Client: A phenylalanine in one of the target's loops sits against several side chains of my nanobody. The target is a TIR domain-containing protein from Maleae, possibly just one domain of it.

Target sequence: MYTPCSKYDVFLSFRGETRKGITDHLYCTLKDNKFNVFLDEDELTRGDAITEKLKQAIEGSRLAAIMFSKGYAESRWCLEELVEIMECRRTLGQLVFPIFYDVDPSDVRHQTGSFATAFKNHKQKFNEGVVRSWRNALNTAAGLSGEDFRVTDG

Starting nanobody: QVQLQESGGGLVQAGGSLRLSCAASGSISSLNFTGWYRQAPGKQRELLASIFSGGITLYADSVKDRFTISRDNAKNTVYLQINSLKPEDTAVYYCNSFKFSGGVPAGDYWGQGTQVTVSS

Predicted complex (target, then binder):
């Protein structure tokens, strides 16, 4: 299968709460191992849908790695980013690698546990179609082969 | 601790093929990542091919049509098949693996390298 030319090896999707911890460790490890990594700390998205520049970064990455954490679904921006990642997977064949950092994959898949709280709030603020798109993206992403970094496991 | 040992290098004519092996002393299935790199004299080490714990593979654009990475968990070995070799592929080839445990780096392992020399 022909793969389009890519600007990045890895696009990192994460909630800011993990930036100085696990996400920074992963970013530095990947960079030290010569991956070209996109980390969206230098390009902030405010109030609007995903920017064209962010879409291009996602589309231009060979792999989207998603750091699922307890706070991930609290961010509308993370969820919008996830929807775009899953669209790129569906339309461009982009590879997606979920990382479950101290969250059970089933909680991400079904929006239970810490994810249930976020969606209780979202259902009150956003229309049903938007909320459904976020839930579908989480469900699909959580079913992919990935890595489980549960701190208390093992 | 995991120890990595590369093998399979040598002298080959342009257009030829080699299969490099990266044998691990521990379970390679427990590693989050294994990658193949090369370094020619005076140049920076370059990532060529990667395999992640979930089986996802990535390749550098320069080699994506010619190189294939694979893993055999029963033999604790990661392979790099390198085809259609060119003189510019001459380098020392290294394998690397890393792993995380509890959200922090828990290991970063490098082999000693294997020389590949491609004659024109």
């Amino acid at each position: 299968m022909y793969t389009p030319c890519s600007k990045y090896d890895v696009f990192l999707s994460f909630r800011g709460e993990t930036r100085k911890g696990i996400t920074d460790h992963l970013y530095c490890t990947l960079k030290d191992n010569k991956f070209n990594v996109f980390l969206d700390e230098d390009e902030l998205t405010r109030g609007d849908a995903i920017t064209e520049k962010l879409k291009q970064a996602i589309e231009g990455s060979r792999l989207a790695a998603i750091m699922f954490s307890k706070g991930y679904a609290e961010s509308r921006w993370c969820l919008e980013e996830l929807v775009e990642i899953m669209e790129c997977r569906r339309t461009l064949g982009q590879l997606v690698f979920p990382i479950f950092y101290d969250v059970d994959p089933s909680d991400v898949r079904h929006q239970t546990g810490s994810f249930a709280t976020a969606f209780k709030n979202h259902k009150q603020k956003f229309n049903e179609g938007v909320v459904r798109s976020w839930r579908n993206a989480l469900n699909t992403a959580a079913g992919l082969s990935g890595e489980d970094f549960r701190v208390t496991d093992g | 601790q995991v120890q990595l040992q590369e093998s399979g290098g040598g002298l080959v004519q342009a257009g030829g093929s080699l299969r490099l092996s990266c044998a691990a002393s521990g379970s390679i299935s427990s590693l989050n990542f294994t990658g193949w790199y090369r370094q020619a004299p005076g140049k920076q080490r370059e990532l060529l091919a990667s395999i992640f714990s979930g089986g996802i593979t990535l390749y550098a654009d320069s080699v994506k049509d010619r190189f294939t990475i694979s893993r055999d968990n029963a033999k604790n070995t990661v392979y790099l098949q390198i085809n259609s070799l060119k003189p510019e592929d001459t380098a020392v080839y290294y394998c690397n693996s890393f792993k995380f445990s509890g959200g922090v780096p828990a290991g970063d392992y490098w082999g000693q390298g294997t020389q590949v020399t491609v004659s024109s």

Consultant: That is the target's F35, numbering each chain sequentially. The binder's F33, L47, S50, F52 and L58 gather around it. Nearby, the target offers hydrophobic strand residues L63, L95 and F97, a helical face including L26 and T29, and an acidic loop residue, E147. Every structure and binding outcome here is predicted, and none is measured.

Client: What does S53K/D108N do to the binder?

Consultant: It is predicted to strengthen binding, and becomes the baseline. In CDR2, S53 hydrogen-bonds to the target's E147, whereas K53 rests against it. In CDR3, D108 has no lasting contact, and N108 grazes the target's N33. Both edits make the binder more positive, which may suit E147, but their effects cannot be separated.

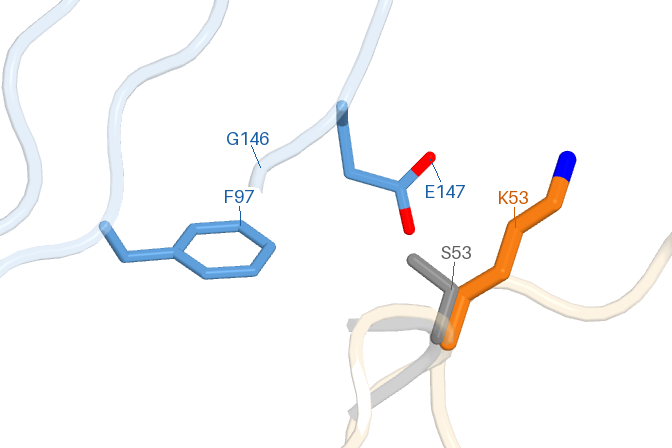
S53K beside the target's F97, G146 and E147, with the old side chain gray, the new one orange and target residues blue. In every panel, a dashed line is a polar contact in that particular model; the text follows the consensus of the predictions, so the two can differ.

Client: What about I56N/G102R?

Consultant: Computed binding drops sharply, so the baseline stays. I56 in CDR2 lies against the target's L63 and F97, while G102 in CDR3 just reaches its D153. The mutant has no reliable placement, so there are no new contacts to interpret. Losing a hydrophobic contact may contribute in this background.

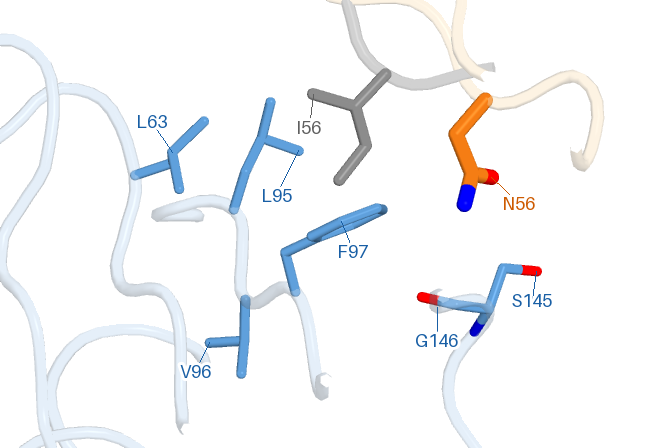
I56N with the target's L63, L95, V96, F97, S145 and G146.

Client: And Y59S/F100Y?

Consultant: This pair is predicted to be very harmful and is not kept. Y59 in CDR2 only brushes the target's R62, but F100 in CDR3 nestles among its I22, H25, L26, T29 and F149. The mutant's position is uncertain. I suspect tyrosine's hydroxyl is hard to accommodate in those largely hydrophobic surroundings, though Y59S could also matter.

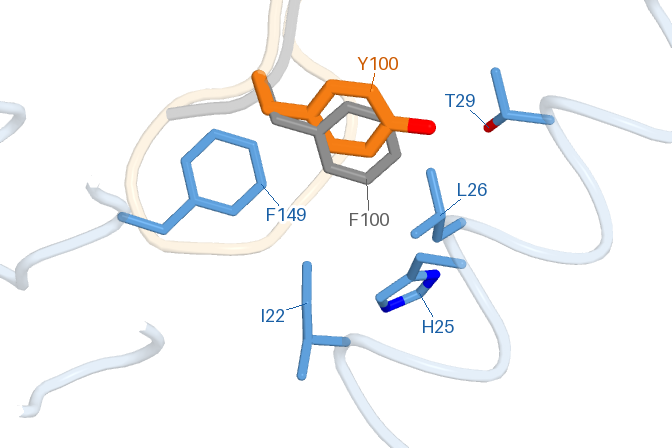
F100Y laid onto the earlier design's pose, among the target's I22, H25, L26, T29 and F149.

Client: How does K53N/P105R fare?

Consultant: It is predicted to bind more weakly, so K53 and P105 stay. N53 hydrogen-bonds to the target's E147 but lacks lysine's complementary charge. In CDR3, proline sits against the target's H25, whereas arginine only skims its T29 and D32. Either loss could be responsible.

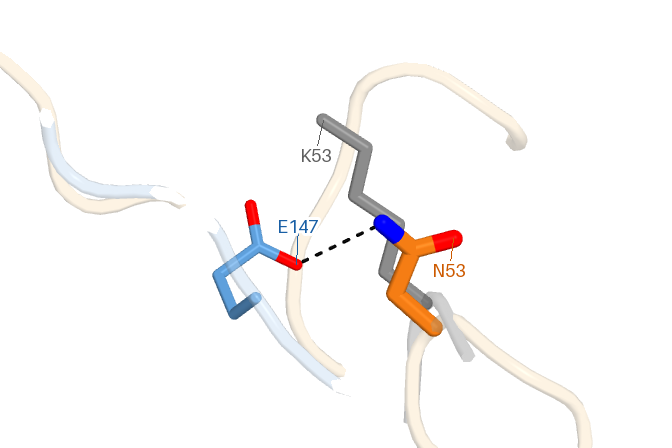
K53N next to the target's E147.

Client: What happens with N32S/F33I in CDR1?

Consultant: Computed binding goes up, and this mutant is the new baseline. Locally, the contacts get lighter: S32 gives up asparagine's hydrogen bond to the target's E147, and I33 only grazes the target's L30 and F35, where phenylalanine sat firmly on F35. However, the binder's K53 now forms a salt bridge with E147, and its N96 replaces its Y37 in a hydrogen bond to the target's N33. The smaller side chains may let neighboring residues settle better.

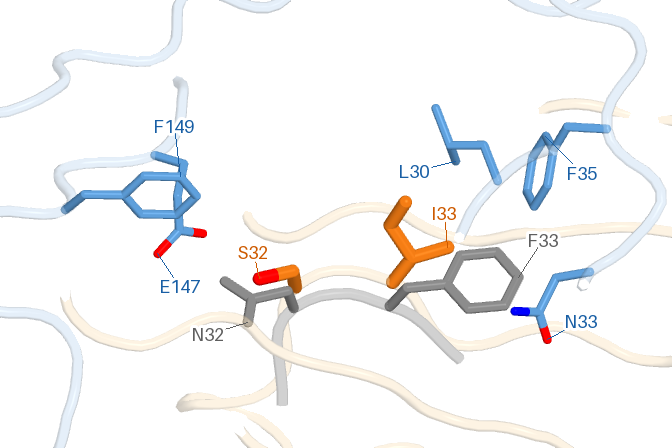
F33I and N32S with the target's L30, N33, F35, E147 and F149.

Client: What do you make of S32A/G103L?

Consultant: It is predicted to weaken binding, and we keep the baseline. Alanine, like serine, makes only slight contact with the target's E147. G103 in CDR3 lies lightly along the target's I22, H25, Y101 and F149, while leucine leans on Y101 alone. Glycine may let the loop follow that surface more closely, although the lost serine hydroxyl could count too.

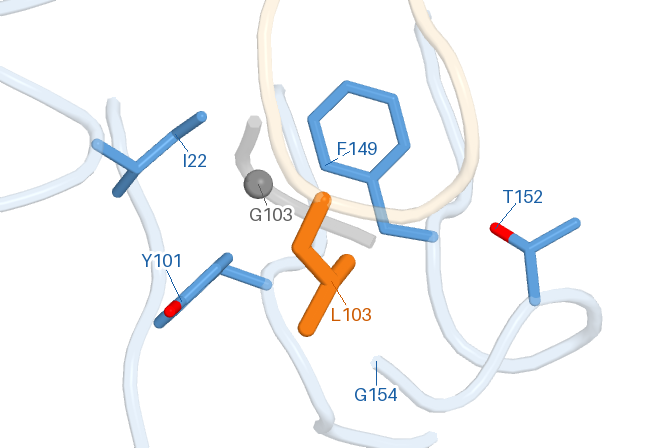
G103L near the target's I22, Y101, F149, T152 and G154.

Client: And I33A/F100Y?

Consultant: Predicted binding falls a long way, so neither edit is carried forward. Alanine shortens a side chain that reaches the target's L30 and F35, and tyrosine brings a polar group toward its I22, L26 and F149. No dependable arrangement emerges. Both mutants containing F100Y fare this way, which casts suspicion on the hydroxyl without isolating it.

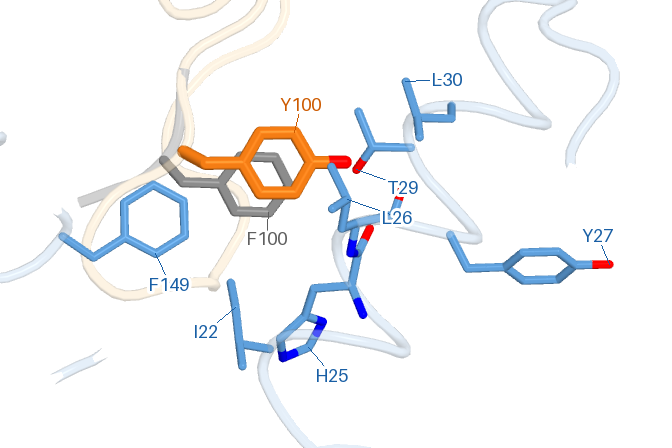
F100Y laid onto the earlier design's pose, with the target's I22, H25, L26, Y27, T29, L30 and F149.

Client: How about I33F/K53S?

Consultant: Restoring these starting residues is predicted to be harmful, so the baseline holds. F33 sits on the target's F35 again, but S53 offers E147 a hydrogen bond in place of the salt bridge. The binder's L47, S50 and I56 also lose contact with the target's K34, F35 and L95, respectively. A fuller contact at one position may come at its neighbors' expense.

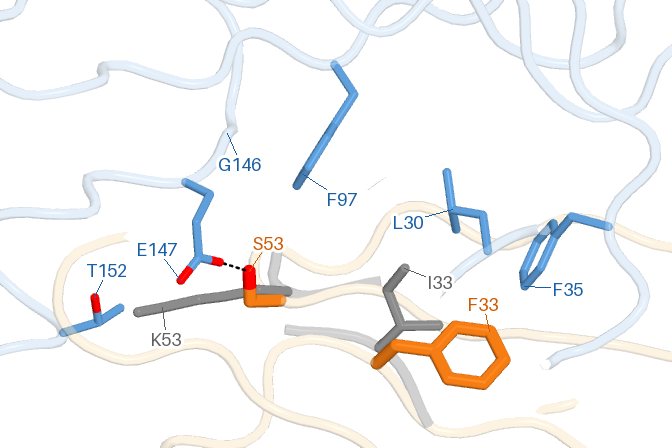
K53S and I33F with the target's L30, F35, F97, G146, E147 and T152.

Client: What is the prediction for F98Q/G103Q?

Consultant: The mutant is predicted to bind far more weakly and is set aside. F98 in CDR3 spans the target's T29, L30, N33 and F35, and G103 lies close to its Y101 and F149. The mutant cannot be placed with confidence. Flexible, polar glutamine is probably a poor substitute for that broad ring, and may also crowd the loop at 103.

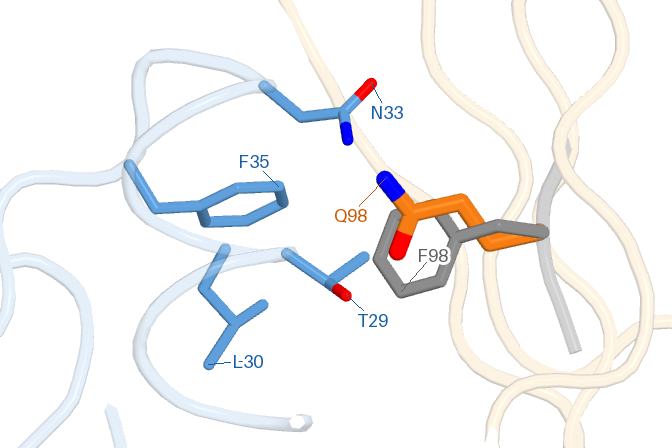
F98Q laid onto the earlier design's pose, beside the target's T29, L30, N33 and F35.

Client: And I56S/N96L?

Consultant: Computed binding goes down, leaving the baseline as it is. I56 covers the target's L63, L95 and F97, while serine keeps only L95. Leucine at the binder's position 96, in CDR3, cannot make asparagine's hydrogen bond to the target's N33. The binder's F100 also leaves the target's H25. Each edit seems to surrender an interaction without supplying another.

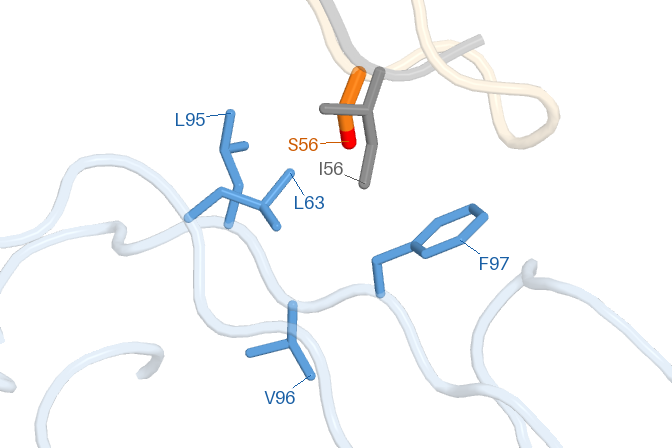
I56S with the target's L63, L95, V96 and F97.

Client: What does I56T/G103M do?

Consultant: It is predicted to weaken binding greatly and is not adopted. Threonine retains only the target's L95, and methionine finds no stable contact where glycine lay along the surface. The binder's F100 shifts from the target's H25, T29 and F149 toward its F97, I99 and E147. That suggests CDR3 is displaced, perhaps by the added bulk at 103.

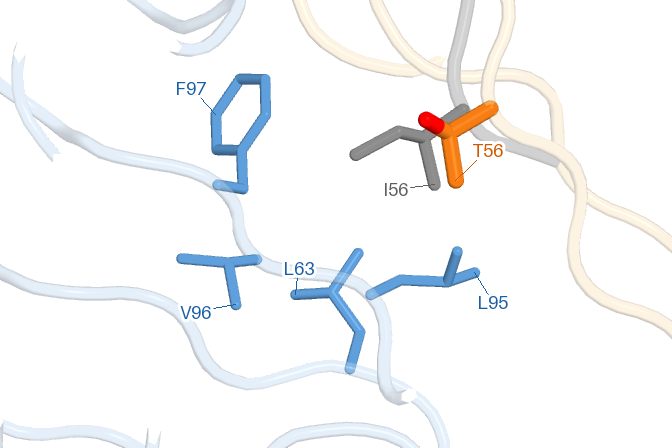
I56T with the target's L63, L95, V96 and F97.

Client: How does S50D/G103T come out?

Consultant: Computed binding is much lower, so the baseline remains. S50 in CDR2 sits against the target's F35, and G103 skims its Y101 and F149. The mutant has no trustworthy pose. Burying aspartate's charge against a phenyl ring is likely to be costly, and branched threonine may restrict a loop that needs glycine's freedom.

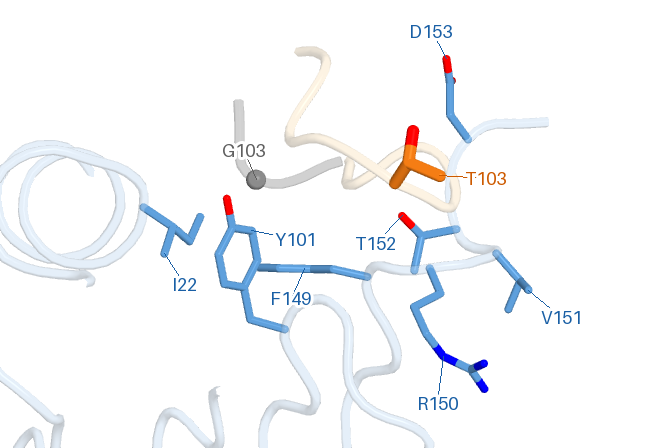
G103T laid onto the earlier design's pose, near the target's I22, Y101, F149, R150, V151, T152 and D153.

Client: What about I56N/G102R on the current baseline?

Consultant: Here it is predicted to strengthen binding, and becomes the baseline. N56 gives up the target's L63 and F97, keeps L95, and hydrogen-bonds to the backbone of V96. Where glycine only brushed the target's Y101 and F149, R102 lies against both, reaches D153 and forms a salt bridge with the target's D102. The binder's I33 settles onto F35, while its F100 loses H25 and T29 and its P105 loses H25.

The backgrounds for the two tests of this pair differ only by N32S/F33I. Those CDR1 edits apparently permit the new fit, though the contacts do not show how.

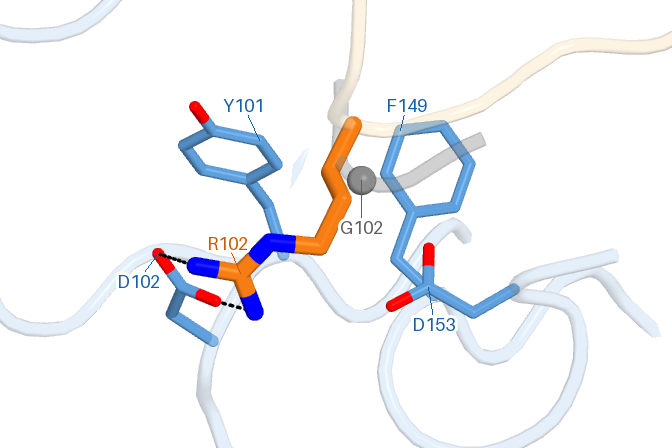
G102R with the target's Y101, D102, F149 and D153.

Client: And S101V/R102F?

Consultant: That is predicted to be harmful, so S101 and R102 stay. In CDR3, valine loses serine's faint contacts with the target's I22 and F149. Phenylalanine moves to the target's V151, abandoning arginine's contacts and salt bridge, and the binder's F98 comes away from F35. Hydrophobic bulk seems not to make up for a charge here.

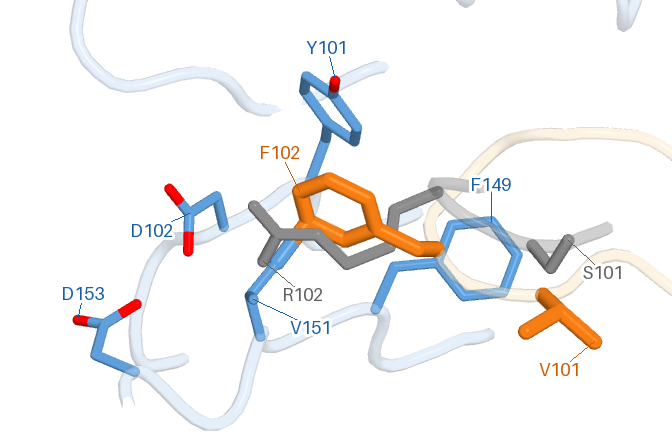
R102F and S101V with the target's Y101, D102, F149, V151 and D153.

Client: What happens with T57I/F100R?

Consultant: It is predicted to bind much more weakly, and the baseline is unchanged. T57 in CDR2 merely grazes the target's L95, whereas F100 now sits among its L26, F97 and F149. The mutant's placement is unresolved. Arginine would put a charge among hydrophobic side chains, making it the likelier culprit.

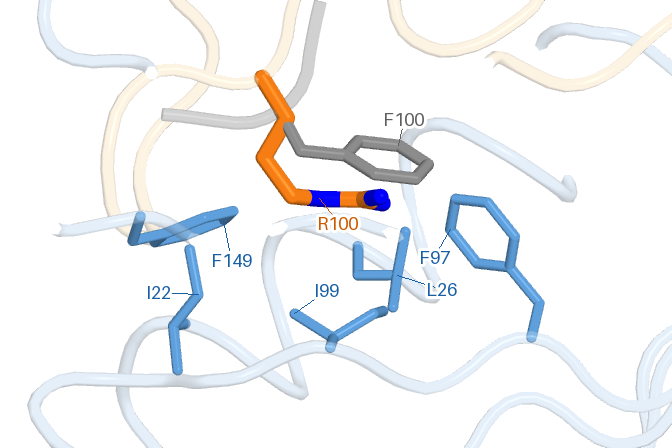
F100R laid onto the earlier design's pose, among the target's I22, L26, F97, I99 and F149.

Client: How about N56T/Y59F?

Consultant: Computed binding declines, so neither edit is kept. Threonine still meets the target's L95 but loses the hydrogen bond to V96, perhaps because it lacks asparagine's reach. Y59's backbone hydrogen bond to the target's R62 fades to a light touch with phenylalanine. Since that bond does not use tyrosine's hydroxyl, a small shift in CDR2 may be involved.

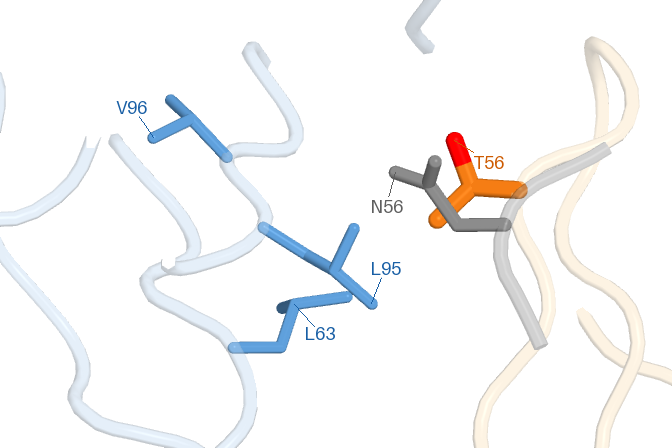
N56T beside the target's L63, L95 and V96.

Client: And K99H/R102Q?

Consultant: The pair is predicted to weaken binding, and the baseline stands. K99 in CDR3 lies against the target's T152 and hydrogen-bonds to its backbone, while histidine holds no lasting contact. Neutral Q102 loses the salt bridge and just brushes the target's Y101. The binder's K53 and N56 gain contacts with E147 and L63, apparently too little to compensate.

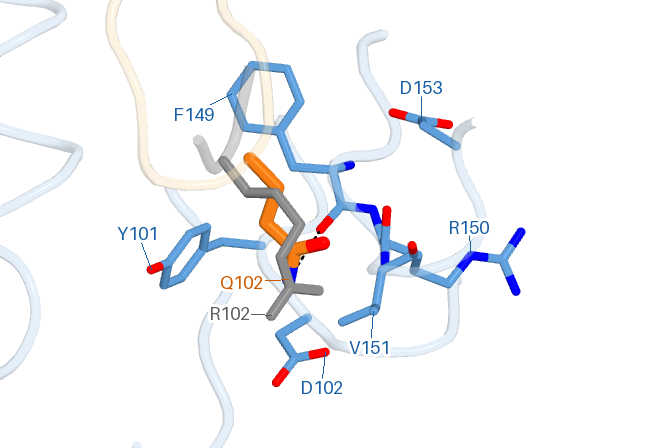
R102Q with the target's Y101, D102, F149, R150, V151 and D153.

Client: Which design is best overall?

Consultant: The one carrying N32S/F33I/S53K/I56N/G102R/D108N. It is predicted to bind far more tightly than the start, with a confidently modelled interface.

Final sequence: QVQLQESGGGLVQAGGSLRLSCAASGSISSLSITGWYRQAPGKQRELLASIFKGGNTLYADSVKDRFTISRDNAKNTVYLQINSLKPEDTAVYYCNSFKFSRGVPAGNYWGQGTQVTVSS

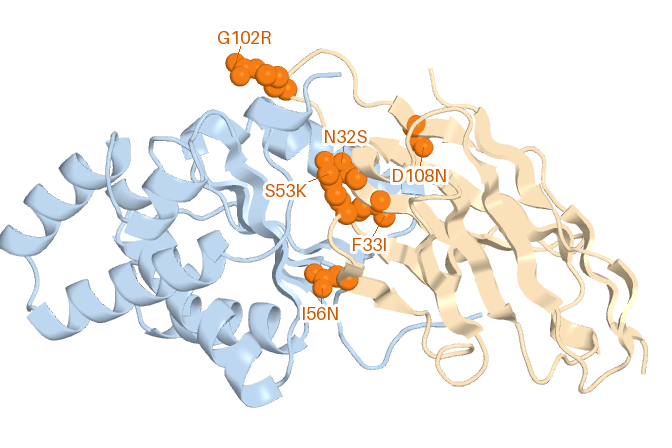
The whole final complex, with the target pale blue, the binder pale orange and side chains that differ from the start as orange spheres.

Client: So what does this target want from a binder?

Consultant: The predictions favor a hydrophobic core with well-placed charges around it, though the paired edits leave individual contributions uncertain. The binder's F52 and F98 meet the target's F35, with I33, L47 and small, neutral S50 alongside. Its F100 supplies a nonpolar ring for the target's L26, F97 and F149.

Around that core, they favor long, positive side chains: the binder's K53 for the target's E147, R102 for the target's D102, and K99 for the backbone of T152. The framework's D61, never varied, pairs with the target's R62. Asparagines at binder positions 56 and 96 supply hydrogen bonds to the target's V96 backbone and N33. The N56/R102 pair is favored only alongside the smaller CDR1 residues S32 and I33.

The predictions argue against polar or charged replacements at binder positions 98 and 100, an acid at 50, serine or threonine at 56, removing the positive charge at 53 or 102, and anything larger than glycine at 103.